User: How can a nanobody grip a site where exposed hydrophobic side chains sit beside acidic groups that need polar partners? The target is a bacterial signal transduction histidine kinase-like protein, possibly a single domain of it.

Target sequence: METCPWVVNPHHAAARSRRPRILAADDDPDMRHILLAWLSPRHEIHVLADGEALLDAATEELPDLAIVDVHMPGADGWRVLSELRLRAGPRRMRVLILSGSVDDLEFLAHEDSGADGFLMKPVTRETLLRHVDSLLS

Starting nanobody: EVQLVESGGGLVQPGGSLRLSCAASGFSIEFWGMSWVRQAPGKGLEWVSYINWNDGSTNYADSVKGRFTISRDNSKNTLYLQMNSLRAEDTASYYCARVNPFSGVPSVWGQGTLVTVSS

Structure prediction before any mutation:
């Protein structure tokens, strides 16, 4: 059986295959810029504006880490997390939840959410990188 | 329901111009690398052009550099290829593709639009 012909953009930096792969979703453009700027030096990161887009991207290729804002318009971040876990199955994928609400911390205490980490907004560069490094180690 | 639909192909004389359009649905092209790829009759696929999602920077195959321009209109969720100074060797089916952000390989394809350059 012949494989489908694949045409690769010769200018794409895909040769950095050892770098961790991160998908992140947040509806705030400033937050997306921050995540891209802070994480791109050591990671292959792709940012998206909503949970459905995140799920679409994860279907193409499962990331090593998903960073999900639970309070995005449209798709509930908790639902996105549940769906990601179903699609990952036994494969190793870490999830970091971002939230601006202390009520989410109480939810995590009472539910098996499937999250591997949790950060309250606003985040600092140092705190974000520390959690990301820990989840990817 | 991720879809790409190309249009704008047709018959054109050498030296002429065409603009191809690729209407995307089911996703926002703002957040994805996008590519044009062509296939001449009886030949393999040839990468033509790419636009990066994050900074909008563009790249072109040497065979089209200076004659073709890739662009996008995020508000219309549409990718474009402006083709100028067309030559007979540009005759091909032209495909729009969404590019996997990690591998760099086109992963979602349109149906193609035929461009014929003939006097």
């Amino acid at each position: 059986m012949e494989t489908c012909p694949w045409v690769v953009n010769p200018h794409h930096a895909a040769a950095r295959s050892r770098r961790p792969r991160i998908l992140a979703a947040d509806d705030d453009p400033d937050m997306r810029h921050i995540l891209l700027a802070w994480l791109s030096p050591r990671h292959e990161i792709h940012v998206l504006a909503d949970g459905e887009a995140l799920l679409d991207a994860a279907t193409e290729e499962l990331p090593d880490l998903a960073i999900v804002d639970v309070h995005m318009p449209g798709a509930d971040g908790w639902r996105v997390l549940s769906e990601l876990r179903l699609r990952a199955g036994p494969r190793r994928m870490r999830v970091l939840i971002l939230s601006g609400s202390v009520d989410d911390l109480e939810f995590l205490a009472h539910e098996d959410s499937g999250a591997d980490g949790f950060l309250m907004k606003p985040v600092t560069r140092e705190t974000l990188l520390r959690h990301v490094d820990s989840l990817l180690s | 329901e991720v879809q790409l639909v190309e249009s704008g192909g047709g018959l054109v004389q050498p030296g002429g111009s065409l603009r191809l359009s690729c209407a995307a649905s089911g996703f926002s092209i703002e957040f994805w690398g996008m590519s044009w790829v062509r296939q001449a009759p009886g030949k393999g696929l040839e990468w033509v052009s790419y636009i990066n999602w994050n900074d909008g920077s563009t790249n072109y195959a040497d065979s089209v550099k200076g004659r073709f321009t890739i662009s996008r209109d995020n508000s219309k969720n549409t990718l474009y290829l402006q083709m100028n100074s067309l030559r007979a060797e540009d005759t091909a089916s032209y495909y729009c593709a969404r590019v996997n952000p990690f591998s760099g390989v086109p992963s979602v394809w349109g149906q193609g639009t035929l461009v014929t350059v003939s006097s």

Advisor: All structures and binding effects here are computed predictions, not measurements. The starting design lays framework side chains against target Val7, sets aromatic rings around the strand bearing target His46, and meets target Asp56 and Glu60 with its CDR3 loop. Numbering is sequential along each chain, with no antibody scheme. Each trial is compared with the reference, the best design so far.

User: Binder Pro106 in CDR3 rests on target Val7. What verdict would you give P106R for binding the target?

Advisor: Unfavourable; predicted binding goes down sharply. The variant has no reliable placement, but a long, charged side chain probably suits this hydrophobic contact poorly.

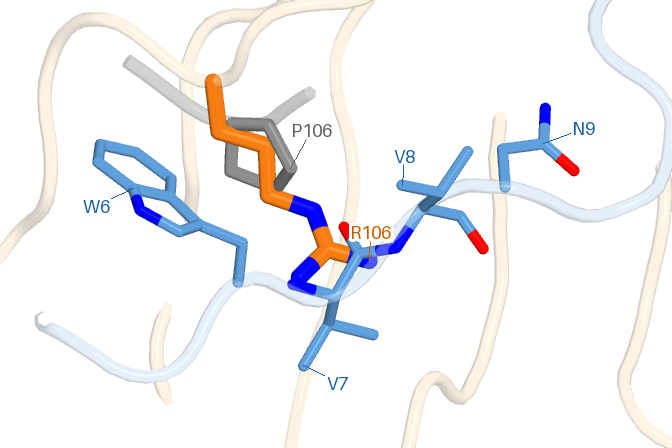
P106R overlaid on the reference pose, with the old side chain gray, the new one orange and target Trp6, Val7, Val8 and Asn9 blue. Each close-up shows one of several predicted models, with close polar atoms joined by dashes; only those that persist from model to model count as bonds in the text.

User: Binder Val105 in CDR3 touches target Trp6. Any binding benefit from V105M?

Advisor: No predicted benefit, no harm. Methionine keeps that contact and reaches target Val8, apparently to little effect. The start remains the reference.

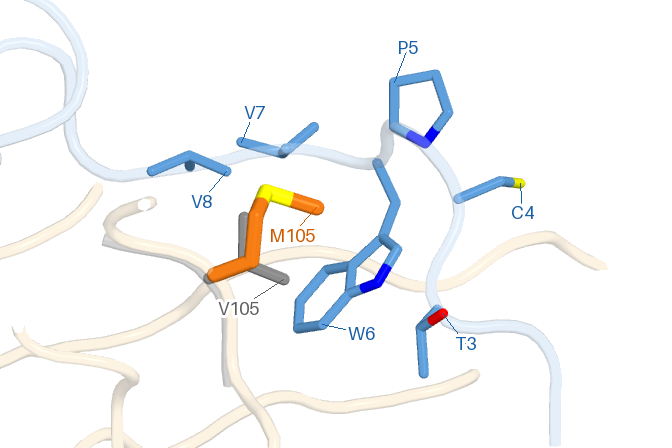
V105M beside target Trp6, Val7 and Val8.

User: Binder Gly33 in CDR1 has no consistent target contact, while Val105 meets target Trp6. What's the verdict on G33R+V105G?

Advisor: Unfavourable, with much weaker predicted binding. No dependable pose emerges, and the loss cannot be assigned to either change alone.

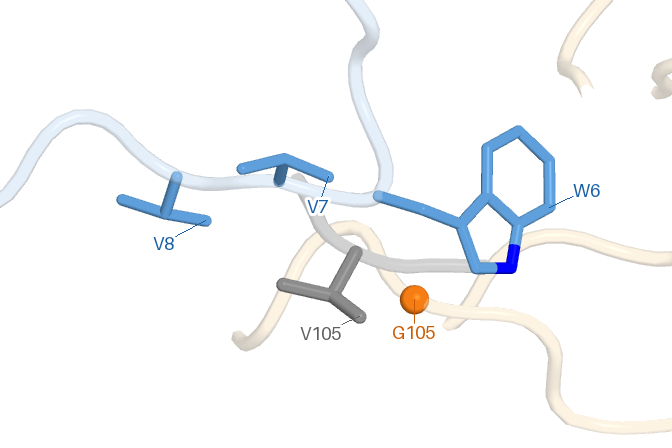
V105G beside target Trp6, Val7 and Val8.

User: Binder Gly104 in CDR3 only grazes target Val8, Asn9 and His12. What verdict would you give G104K?

Advisor: Unfavourable; modelled binding falls steeply. The resulting geometry is uncertain. There may be no room for lysine, or the loop may need a backbone shape that favors glycine.

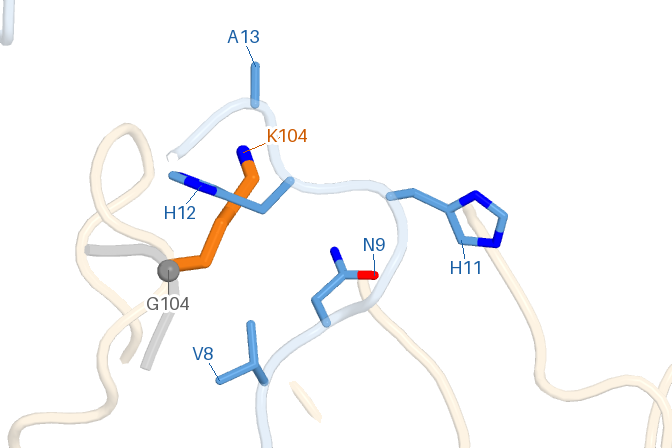
G104K overlaid on the reference pose near target Val8, Asn9 and His12.

User: Binder Phe102 in CDR3 lies against target Arg21, Leu23, Glu44 and Glu61. Any binding benefit from F102N?

Advisor: None. It's a large predicted liability, and the pose is unresolved. The ring probably covers the leucine and the hydrocarbon stems of the charged residues in a way that small, polar asparagine cannot.

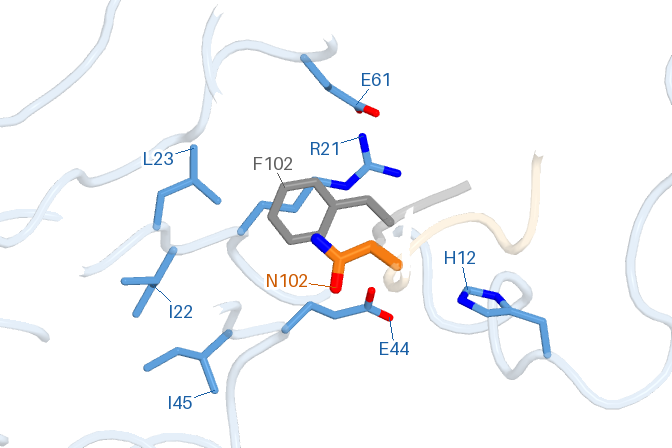
F102N overlaid on the reference pose among target Arg21, Leu23, Glu44 and Glu61.

User: That ring's neighbours include the acidic target Glu44 and Glu61. What's the verdict on F102K?

Advisor: Unfavourable, with far weaker computed binding and no trustworthy placement. Together with the asparagine result, this suggests that the patch favors a broad nonpolar face, which a positive charge cannot replace.

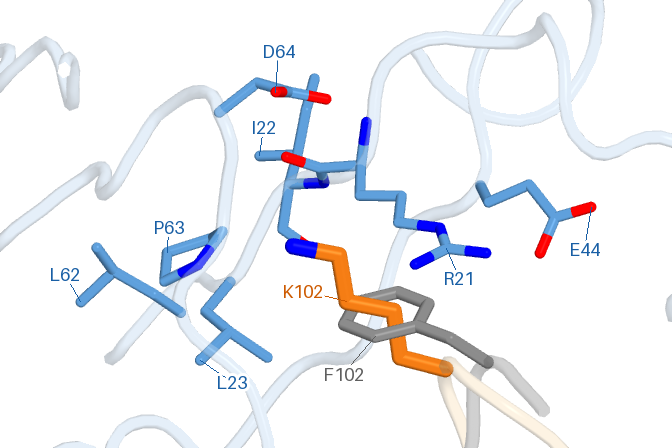
F102K overlaid on the reference pose near target Arg21, Leu23 and Glu44.

User: Binder Asn59 in CDR2 touches target His11. What verdict would you give N59E?

Advisor: Neutral; predicted binding is flat. Glutamate still touches that histidine, so the contact seems indifferent to the added charge. The change is not kept.

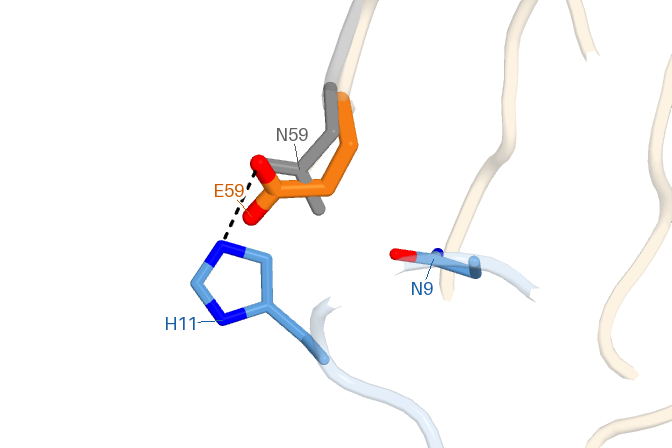
N59E beside target Asn9 and His11.

User: Binder Asn59 meets target His11, and binder Pro106 meets target Val7. Any binding benefit from N59L+P106F?

Advisor: None. The pair is a major predicted liability, with no settled pose. Both variants lacking Pro106 fare badly, hinting that its compact, rigid ring matters, although the leucine's share is not isolated.

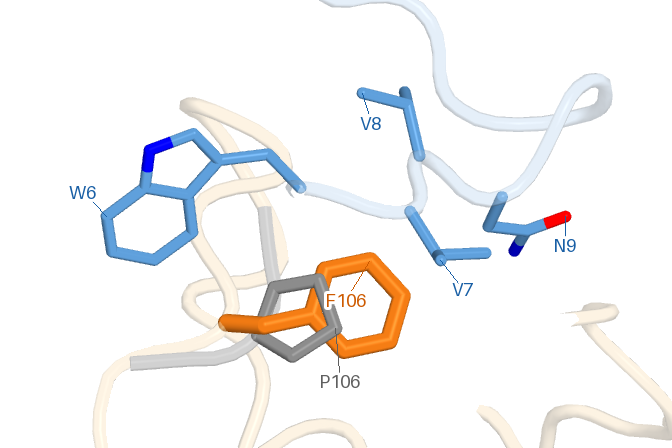
P106F overlaid on the reference pose near target Trp6, Val7 and Val8.

User: Binder Tyr50 in CDR2 leans on target Asn9, and binder Phe102 covers the patch around target Leu23. What's the verdict on Y50Q+F102I?

Advisor: Unfavourable, with much weaker expected binding. The new contacts are uncertain. Two aromatic faces disappear together, and either loss could be responsible.

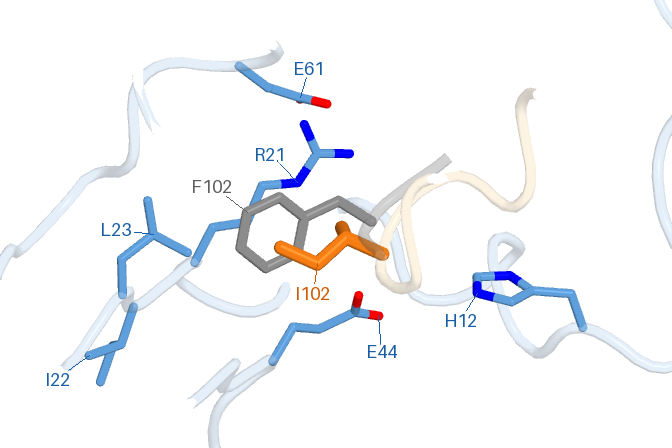
F102I overlaid on the reference pose among target Arg21, Leu23, Glu44 and Glu61.

User: In CDR3, binder Asn100 brushes target His12, Glu60 and Glu61, and binder Pro101 rests on target His46. What verdict would you give N100H+P101T?

Advisor: Unfavourable; predicted binding goes down, though less than in the earlier losses. No clear pose explains why. Histidine's bulk or the loss of proline's constraint could disturb the loop.

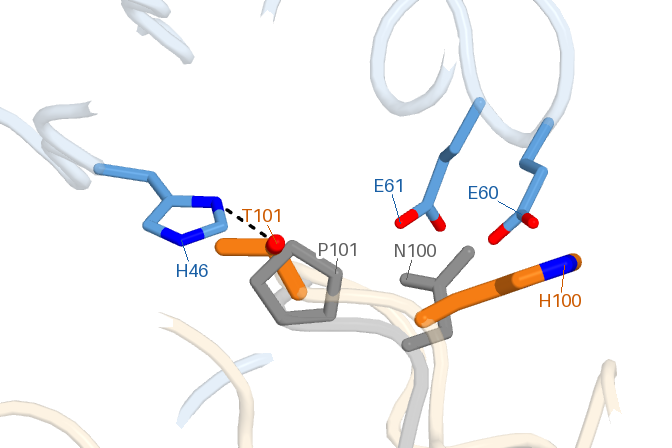
N100H+P101T beside target His46, Glu60 and Glu61.

User: Returning to binder Asn59, against target His11, is there any binding benefit from N59I?

Advisor: No benefit, no harm in the prediction. Isoleucine makes no lasting contact. Binder Trp47 also loses target Val7, and binder Trp53 loses its hydrogen bond to target His46. The contact at position 59 looks dispensable, and the reference stays.

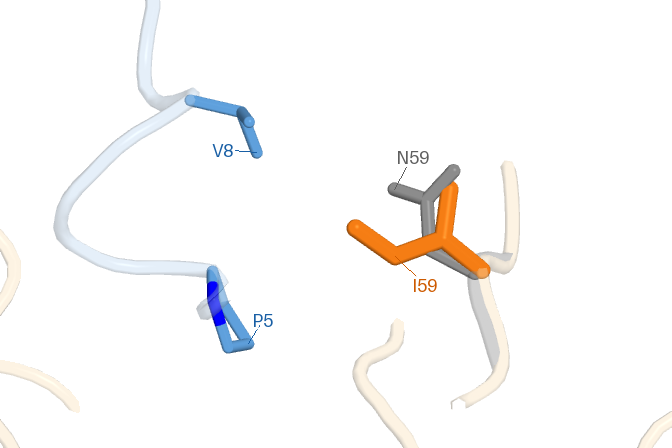
N59I, with the reference binder overlaid on the new pose and target Pro5 and Val8 drawn.

User: Binder Phe31 in CDR1 touches target Arg32 and Ala49 and makes a backbone hydrogen bond to target His46. Binder Arg98 in CDR3 forms salt bridges with target Asp56 and Glu60. What's the verdict on F31S+R98Y?

Advisor: Unfavourable, with far weaker modelled binding and no reliable arrangement. Serine lacks the ring and tyrosine lacks the charge, so either could contribute.

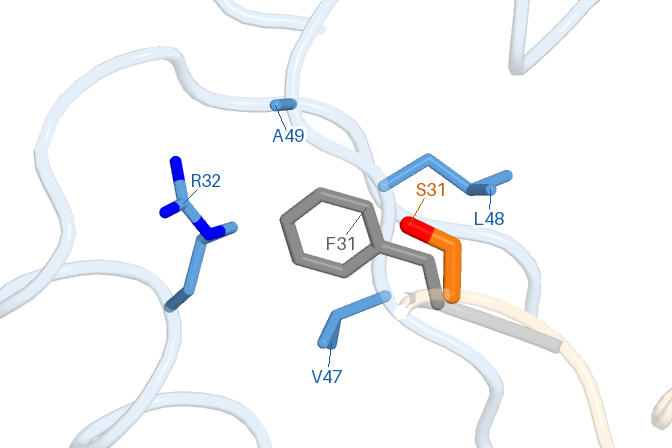
F31S overlaid on the reference pose near target Arg32, Leu48 and Ala49.

User: Binder Tyr50 sits against target Asn9. Any binding benefit from Y50R?

Advisor: None. It's a severe predicted liability. The variant cannot be placed with confidence, but tyrosine's flat ring may support this target loop better than flexible, charged arginine.

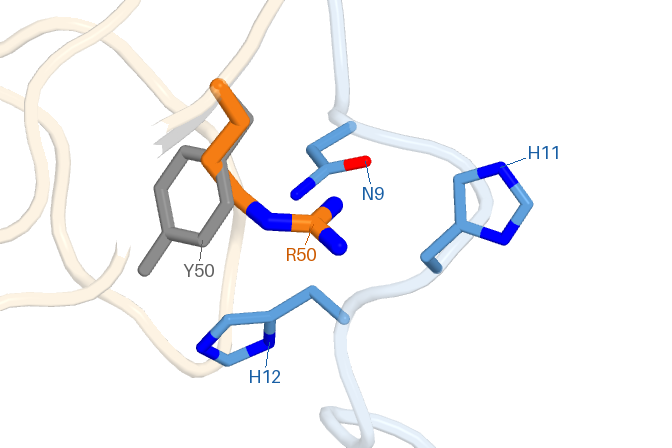
Y50R overlaid on the reference pose near target Asn9, His11 and His12.

User: Binder Asn100 skims target His12, Glu60 and Glu61, while binder Phe102 covers target Leu23 and its charged neighbours. What verdict would you give N100I+F102Y?

Advisor: Unfavourable; computed binding drops greatly, leaving the pose in doubt. Keeping an aromatic ring is not enough in this pair. Branched isoleucine might crowd the loop, or tyrosine's hydroxyl might fit badly.

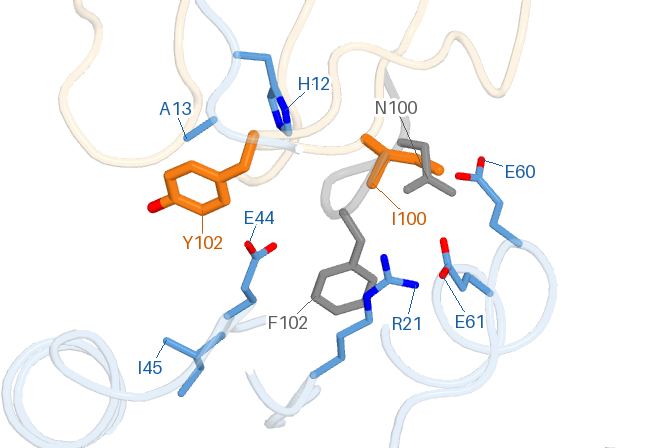
N100I+F102Y overlaid on the reference pose near target His12, Arg21, Glu44 and Glu61.

User: Binder Arg98 pairs with target Asp56 and Glu60. Any binding benefit from R98T alone?

Advisor: None. It's a large predicted liability, without a convincing pose. Short, neutral threonine cannot form those salt bridges, which suggests that they anchor the binder to this acidic helix.

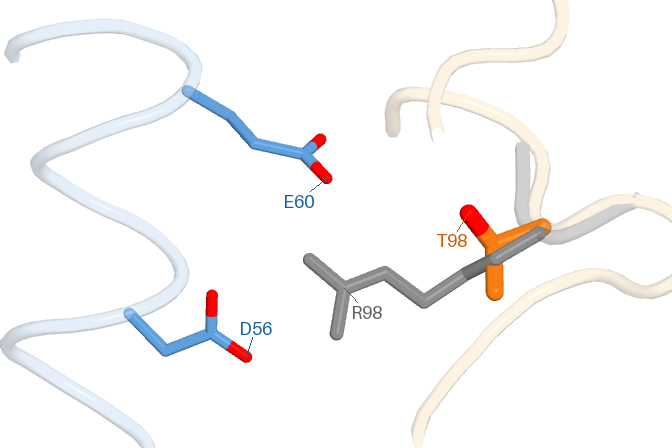
R98T overlaid on the reference pose beside target Asp56 and Glu60.

User: With binder Asn59 on target His11 and binder Arg98 at that acidic pair, what's the verdict on N59Y+R98W?

Advisor: Unfavourable, with much weaker predicted binding and uncertain contacts. Losing arginine is the likelier cause, since R98T alone is costly and the single changes at position 59 are neutral.

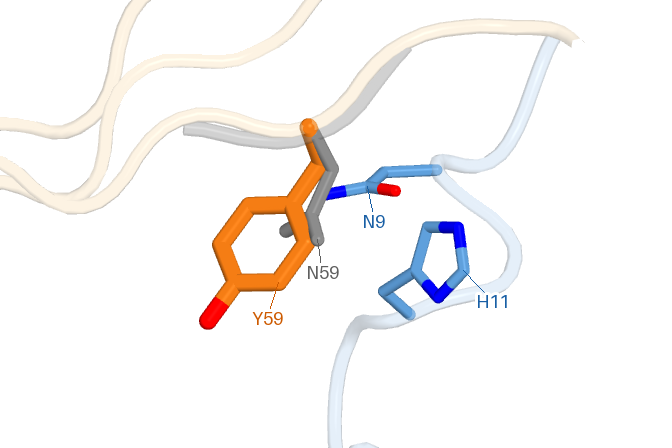
N59Y overlaid on the reference pose beside target Asn9 and His11.

User: Binder Asn100 lightly touches target His12, Glu60 and Glu61, and binder Val105 contacts target Trp6. What verdict would you give N100A+V105G?

Advisor: Favourable; predicted binding goes up, and this becomes the reference. Binder Ala100 and Pro101 now rest against target Glu61. Binder Phe102 gains a backbone hydrogen bond to that glutamate and a contact with target His46.

Binder Gly105 has no steady partner, binder Trp32 loses target Leu48 and Glu60, and binder Leu45 loses target Val7. Smaller side chains may let CDR3 settle closer to target Glu61, but neither change can take the credit alone.

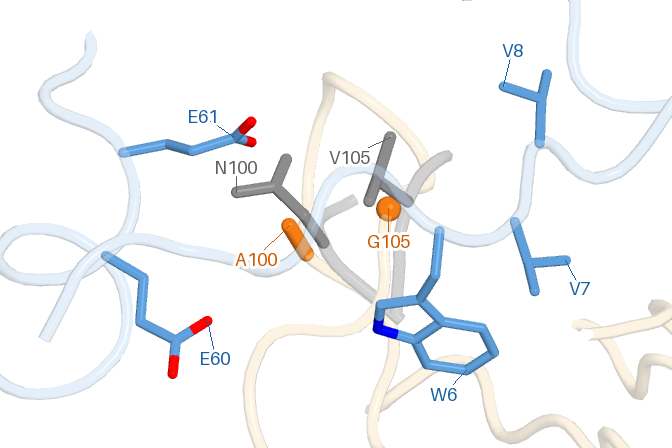
N100A+V105G with target Trp6, Val7, Val8, Glu60 and Glu61.

User: In this reference, binder Pro101 touches target His46 and Glu61. Any binding benefit from P101L?

Advisor: Yes, a predicted benefit, and the change is kept. Leucine stays against target His46 and makes backbone hydrogen bonds to both target residues. Unlike proline, it has a backbone NH to donate, which may help. That is no guarantee, since threonine also has one and N100H+P101T fares worse; the side chain or the surrounding loop probably matters too.

Elsewhere, binder Ser103 gains a backbone hydrogen bond to target His12, and binder Val37 and Leu45 pick up target Val8 and Val7, respectively. Binder Phe31 loses its backbone bond to target His46, while binder Ala100 and Pro106 lose contact with target Glu61 and Trp6, respectively.

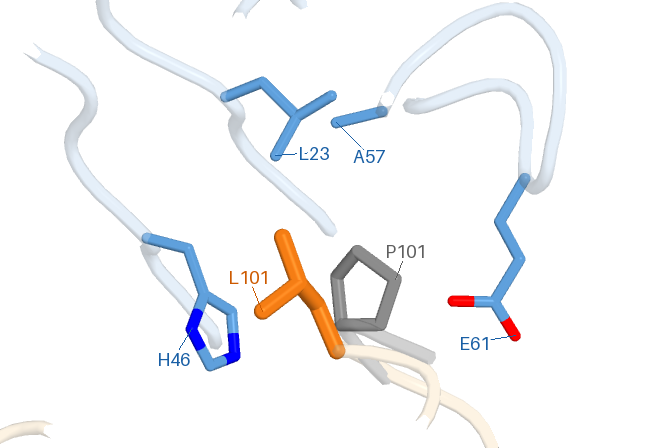
P101L among target Leu23, His46, Ala57 and Glu61.

User: Which design comes out best overall?

Advisor: The one carrying N100A+P101L+V105G. Its predicted binding is far better than the start's, though the modelled interface is only moderately confident.

Final sequence: EVQLVESGGGLVQPGGSLRLSCAASGFSIEFWGMSWVRQAPGKGLEWVSYINWNDGSTNYADSVKGRFTISRDNSKNTLYLQMNSLRAEDTASYYCARVALFSGGPSVWGQGTLVTVSS

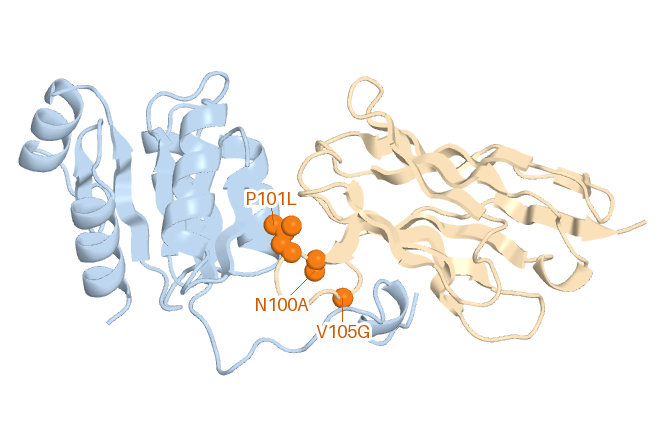
The whole final complex, with the target pale blue, the binder pale orange and the changes N100A+P101L+V105G as orange spheres.

User: What does this target want from a binder?

Advisor: The predictions favor arginine at binder position 98, pairing with target Asp56 and Glu60, and phenylalanine at 102, covering target Leu23 and its charged neighbours. They also favor keeping the binder's aromatic Tyr50, tiny Gly104 and compact Pro106 along the target's N-terminal stretch.

Within CDR3, they favor small residues at 100 and 105, tested as a pair, with leucine at 101. In that setting, the backbone of binder residues 101 to 103 forms hydrogen bonds with target His12, His46 and Glu61.

The modelled interface also uses the binder's hydrophobic framework residues Val37, Leu45, Trp47 and Trp109 around target Val7 and Val8, and binder Phe31 and Trp53 along the strand from target His46 to Leu48. No trial isolates their contributions. Binder position 59 tolerates glutamate or isoleucine without a predicted gain.

The predictions argue against removing the charge at binder position 98, making 102 polar, or putting long, positive side chains at 50, 102, 104 or 106, even where acidic target residues lie nearby.